# A helical minibinder against cell adhesion molecule 2

The target is an Ig-like C2-type domain of human cell adhesion molecule 2. Its binding site combines strands and loops, with nonpolar side chains lying among polar and acidic ones.

Target sequence: PSVKIIPSTPFPQEGQPLILTCESKGKPLPEPVLWTKDGGELPDPDRMVVSGRELNILFLNKTDNGTYRCEATNTIGQSSAEYVLI

Starting minibinder, 86 residues: HPAVRRVRKLVRKLRGNLEEAERDGASLENLRTYLKAGQIIEAKLEALEGLKSPKARREVKELLRDIREIIRRQRKLVREEERRQH

A model of the two together, with the target as the first chain:
């Protein structure tokens, strides 16, 4: 099944929170999902907090620009989606 | 304690966001996102209650009082905005 990332606002702004939600069409996603930024680990684990299918960025910085990816894996396969934050 | 200092900074930032929303208003989507950030910060502070230093434990208790008041005020703003939309 396909997945996609839904931001909590279409207009993210520096200094404000942003929640990225990893959703699927079809069968439910297994939890937790894996979140990465630019192909690596999420920066700032105090400020970027994963909870279930959500990536909670408590306060946006300019350095948060980049590509965020959620990845869900079950016994059959793997699905992922990307979100570009500018 | 460094972990406590990091969370204190998060509480301070969220208080600023709350005060701005109280003055200028905010969308229901932003208010709910702010509330989620507050709940995450509260959970971080609760995880720090086990610190052995009496000074650190007192600081964590003070911050817990602060974040719980912020959350109460956030919930009030969310409820007020929900009423306006009906």
């Amino acid at each position: 099944p396909s997945v996609k990332i839904i931001p909590s606002t279409p207009f993210p702004q520096e200094g404000q929170p942003l929640i990225l939600t990893c959703e699927s069409k079809g069968k439910p996603l297994p939890e937790p999902v894996l979140w990465t930024k630019d192909g690596g680990e999420l920066p700032d684990p105090d400020r970027m907090v994963v909870s279930g299918r959500e990536l909670n960025i408590l306060f946006l910085n300019k350095t948060d620009n980049g590509t965020y990816r959620c990845e869900a894996t079950n016994t059959i396969g793997q699905s992922s989606a990307e979100y570009v934050l500018i | 304690h460094p972990a406590v200092r990091r969370v204190r900074k998060l509480v301070r930032k969220l208080r600023g966001n709350l005060e701005e929303a109280e003055r200028d208003g905010a969308s229901l989507e932003n208010l709910r996102t702010y509330l989620k950030a507050g709940q995450i910060i509260e959970a971080k502070l609760e995880a720090l209650e086990g610190l052995k230093s009496p000074k650190a434990r007192r600081e964590v208790k003070e911050l817990l009082r602060d974040i719980r008041e912020i959350i109460r005020r956030q919930r009030k703003l969310v409820r007020e905005e929900e009423r306006r939309q009906h």

The target's strands contribute L18, I19, V49, E54 and N56, and its loops contribute S8, T9, P10, G15, Q16, P17, P45, D46, L58 and F59. The binder's helix 1 runs past target F59, while its helix 2 lies across target P17, I19 and L58.

All structures and binding effects here are computed rather than measured. Each candidate makes one edit to the current lead, the best design so far, which is initially the starting sequence.

## Both helices and the surface beneath them

What does L14V, a shorter nonpolar side chain in helix 1, do to binding?

Result: The edit is predicted to be neutral. Valine rests against target F59 as leucine does, and binder L10 gains contact with target L58. The extra length of leucine seems dispensable, but the edit is not kept.

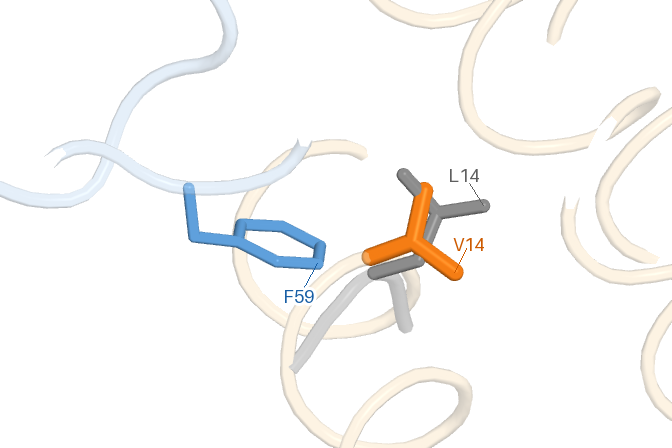
L14V beside target F59, with the old side chain in gray, the new one in orange and target residues in blue. Dashes in these pictures mark polar contacts in a single prediction; some don't hold up in repeat predictions, and the text doesn't count them.

How does helix 2 respond to the aromatic ring of I41Y?

Result: This candidate is a poorer predicted binder. The isoleucine only grazes target L58, and with tyrosine the complex cannot be modelled reliably. The ring may be too bulky, but there are no dependable contacts to confirm that.

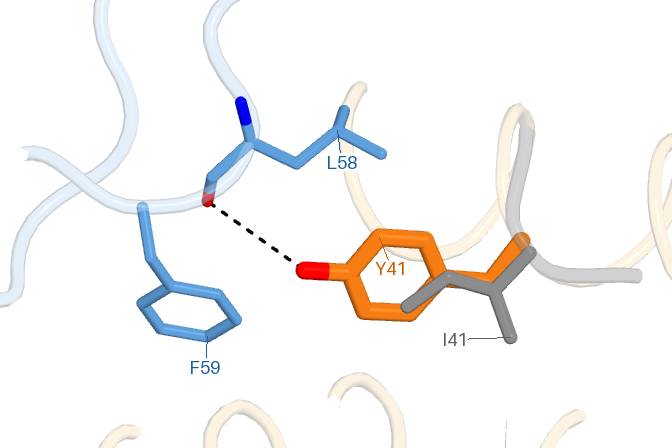
I41Y with target L58 and F59.

What if N30E puts a negative charge early in helix 2?

Result: Computed binding is essentially unchanged. Asparagine skims target T9 and Q16, and glutamate skims only Q16. Neither polar side chain appears to contribute much, and the current lead stays as it is.

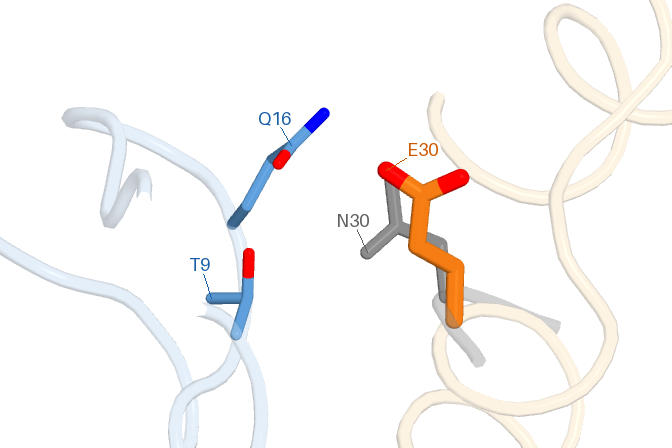
N30E with target T9 and Q16.

What follows when K36W trades a charge in helix 2 for a large ring system?

Result: The edit is predicted to impair binding severely. Lysine lays its hydrocarbon stem on target I19 and forms a salt bridge with target E54, suiting a spot where nonpolar surface adjoins an acid. Tryptophan cannot form that bridge, a plausible cause, although its own placement remains uncertain.

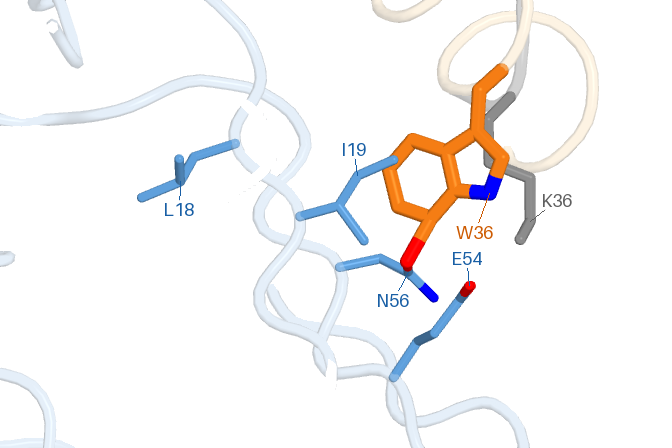
K36W with target L18, I19, E54 and N56.

Back at binder position 30, how does the flexible, nonpolar side chain of N30M fare?

Result: Computed binding goes up sharply, and this candidate becomes the current lead. Methionine settles against target T9 and Q16, which asparagine hardly reaches, so the gain probably comes from burying surface along these loops. In helix 1, binder L10 picks up target L58 while binder L14 lets go of target F59.

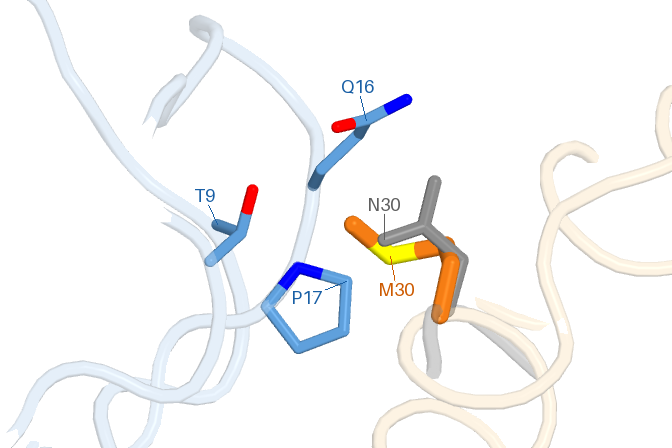
N30M with target T9, Q16 and P17.

## The target's strands and the loop around P17

With M30 carried forward, what happens when I40Q makes a helix 2 position polar?

Result: The edit is expected to reduce affinity. Isoleucine spans target V49, N56 and L58, whereas glutamine keeps only L58. A new hydrogen bond from binder T33 to target S8 apparently does not repay the lost packing.

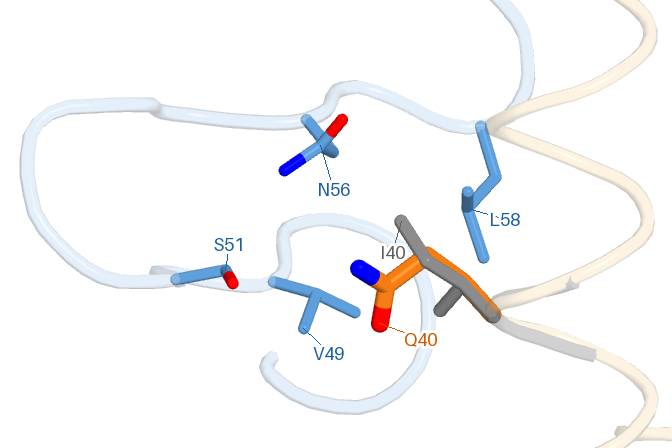
I40Q with target V49, S51, N56 and L58.

What about T33I, which makes a small helix 2 residue larger and fully nonpolar?

Result: It is predicted to be deleterious. Isoleucine retains threonine's contacts with target P17 and I19 and adds S8. However, binder L10, M30 and A37 part from target L58, T9 and P17, respectively, suggesting that the extra bulk changes how the binder sits.

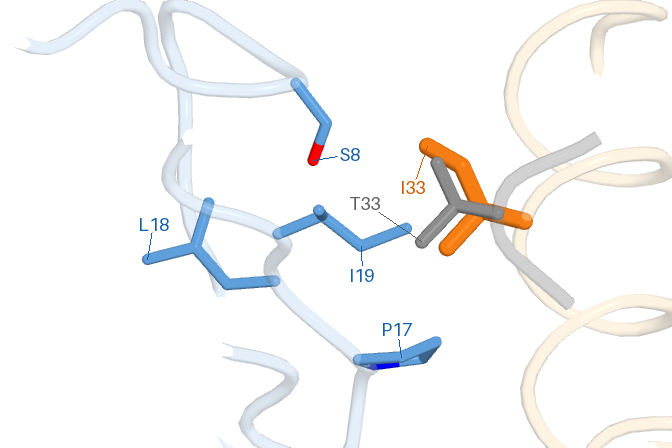
T33I with target S8, P17, L18 and I19.

In helix 1, what is the effect of exchanging an amide for a phenol ring with N17Y?

Result: Computed binding drops steeply. Tyrosine preserves the hydrogen bond to the backbone of target G15 and leans on G15 and F59, and binder L14 also regains F59. Yet binder M30 loses target T9 and binder A37 loses target P17, so making room for the ring may displace helix 2.

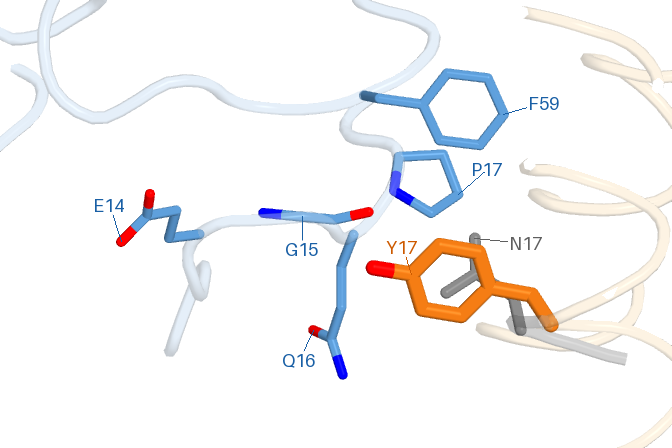
N17Y with target E14, G15, Q16, P17 and F59.

How does an aromatic residue compare with isoleucine in helix 2, as in I40F?

Result: The candidate is a poorer predicted binder. Phenylalanine still covers target V49, N56 and L58 and extends to S51, so the contacts alone do not explain the decline. Taken with I40Q, it suggests that this patch prefers a compact aliphatic shape.

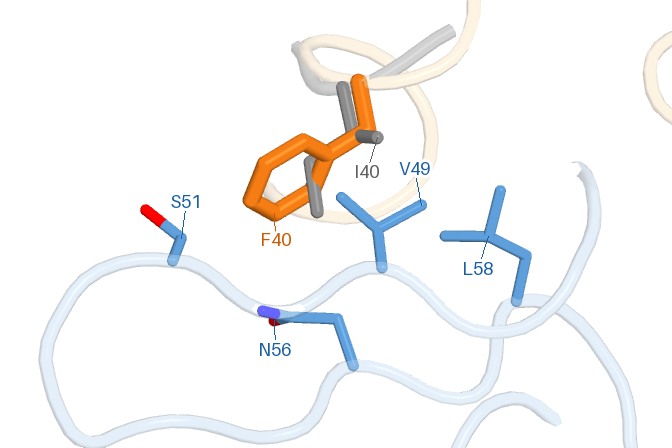
I40F with target V49, S51, N56 and L58.

What happens when A37G removes a methyl group from helix 2?

Result: The edit is predicted to impair binding. Alanine sits against target P17, while glycine merely brushes target L58. Binder M30 moves from target T9 and Q16 to P17, among other shifts. Lost packing and glycine's weak tendency to form helices may both contribute.

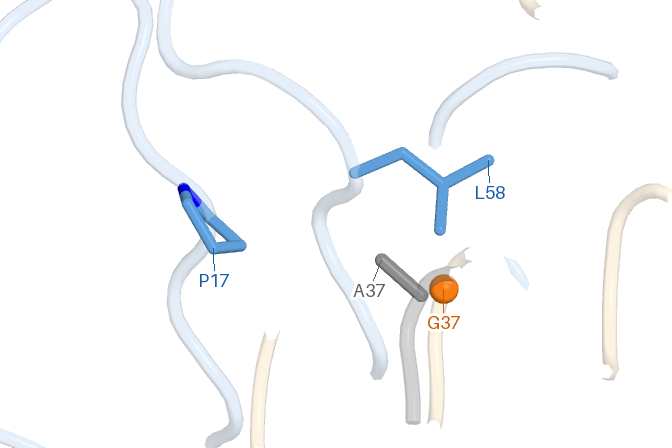
A37G with target P17 and L58.

## Around target T9 and F59

Early in helix 2, what does M30H do by substituting a polar ring?

Result: It is expected to reduce affinity greatly. Histidine forms a hydrogen bond with target Q16 but gives up methionine's close fit against T9 and Q16. Since asparagine and glutamate also trail methionine, pliable nonpolar contact seems to matter more here than polar bonding.

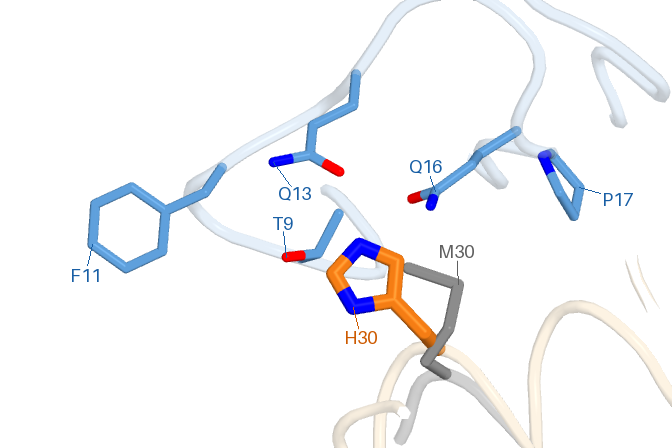
M30H with target T9, F11, Q13, Q16 and P17.

Does it matter if K13L removes a charge from helix 1?

Result: The edit is predicted to be neutral and is not adopted. Both side chains lie against target F59, which suggests that lysine's hydrocarbon stem already supplies what leucine offers.

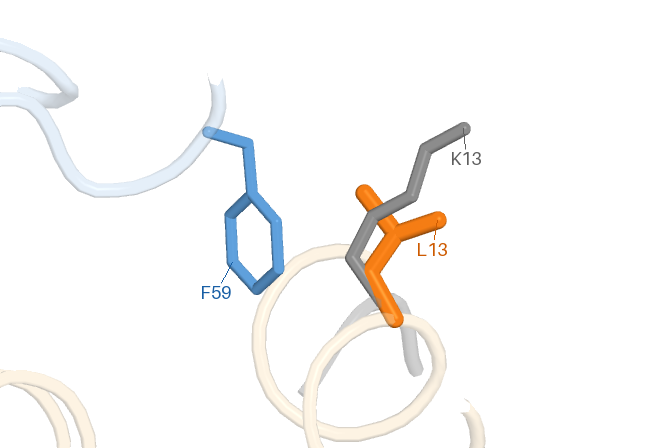
K13L with target F59.

What does a longer polar side chain do in helix 2, with T33Q?

Result: Computed binding goes down. Glutamine hydrogen-bonds to target S8 and stays on P17, but leaves I19. Binder L10, M30 and A37 lose the same contacts as with T33I, and bringing binder L14 and I41 onto target F59 does not appear to compensate.

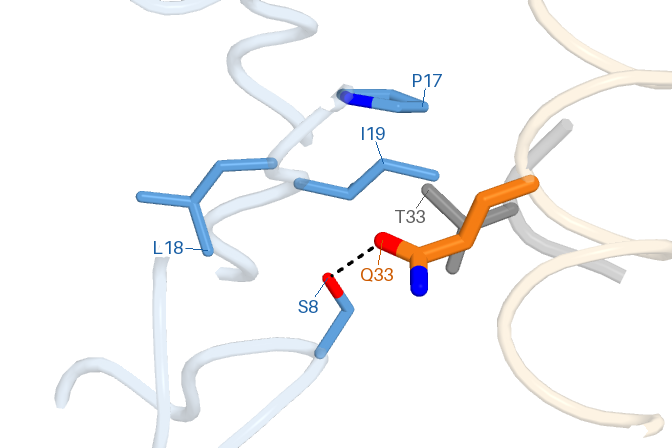
T33Q with target S8, P17, L18 and I19.

And what of T33M, a flexible nonpolar residue at the same position?

Result: This edit is also predicted to be deleterious. Methionine reaches target S8, T9 and P17 but not I19, and the losses at binder L10, M30 and A37 recur. Isoleucine, glutamine and methionine differ in chemistry but are all larger than threonine, making size the likely problem.

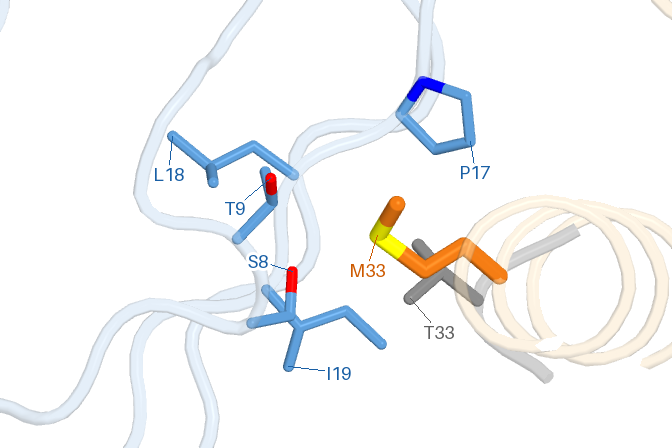
T33M with target S8, T9, P17, L18 and I19.

Near the start of helix 2, how does E29F, an acid replaced by an aromatic ring, turn out?

Result: It is predicted to impair binding. Glutamate has only glancing contact with target S8, and phenylalanine does little more with S8 and P10. These contacts offer no clear explanation, though a largely exposed nonpolar ring may be unfavorable.

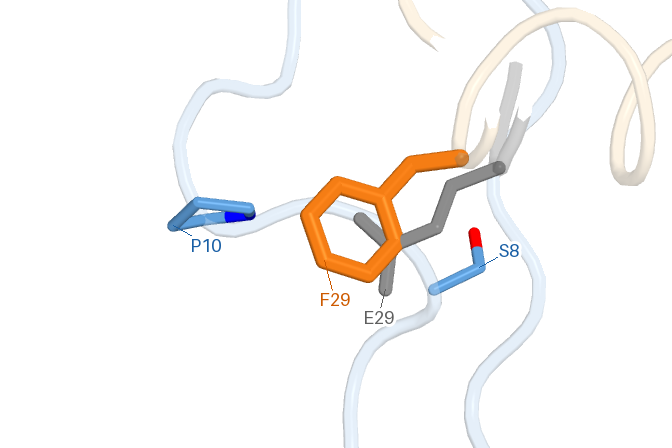
E29F with target S8 and P10.

What happens when L14A trims a helix 1 side chain to a methyl group?

Result: The edit is predicted to improve binding, and this candidate becomes the current lead. With M30 present, neither leucine nor alanine contacts the target consistently, but binder M30 now meets target P17. The benefit is presumably indirect, perhaps a small settling of the helices. The neutral L14V removes less bulk and lacks M30, so the two edits are not strictly comparable.

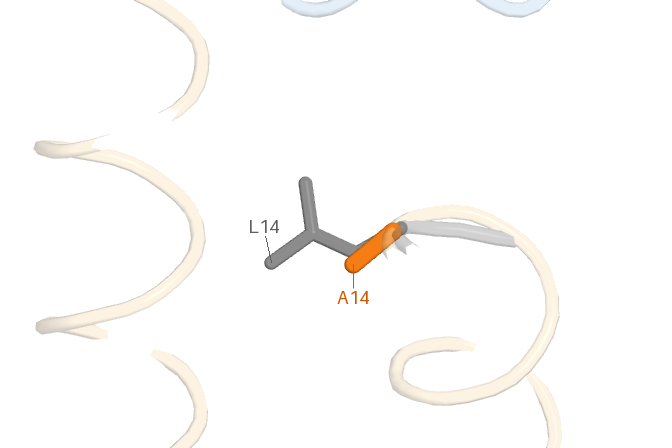
L14A, with no target residue close enough to be drawn.

## The interface as a whole

The best design overall carries N30M and L14A, and it is a far better predicted binder than the start, with a confidently modelled interface.

Final sequence: HPAVRRVRKLVRKARGNLEEAERDGASLEMLRTYLKAGQIIEAKLEALEGLKSPKARREVKELLRDIREIIRRQRKLVREEERRQH

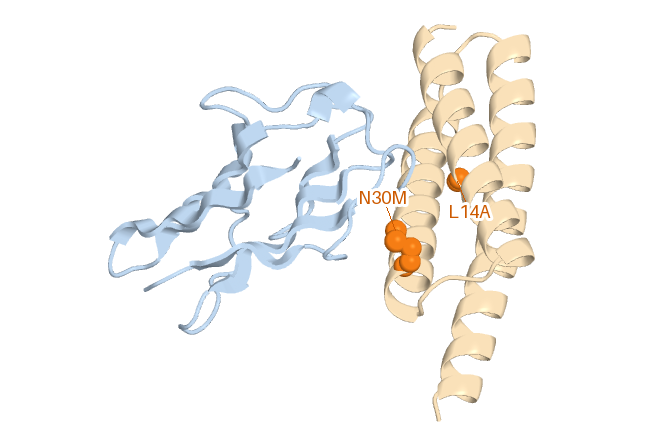
The final complex, with the target in pale blue, the binder in pale orange and the changed side chains, A14 and M30, as orange spheres.

The predictions favor a binder whose helix 2 carries most of the interface. Position 30 does best with flexible, nonpolar methionine, which ends up against target Q16 and P17. Small residues, binder T33 and A37, fit over target P17, and the compact aliphatic binder I40 covers target V49, N56 and L58. Binder K36 supplies both a stem for target I19 and a charge for target E54.

On helix 1, binder K9, L10 and K13 gather around target F59, with leucine serving about equally well at position 13. The predictions prefer alanine at binder position 14 and asparagine over tyrosine at 17, beside the backbone of target G15. Binder R6 and K44 form salt bridges with target D46, and binder Y34 hydrogen-bonds to target Q16, although no candidate tests their importance.

The predictions disfavor large aromatic residues at binder positions 17, 29, 36, 40 and 41, polar residues at 30 and 40, added bulk at 33 and glycine at 37. Above all, they favor side chains that fill the available space while leaving helix 2 closely seated on the target.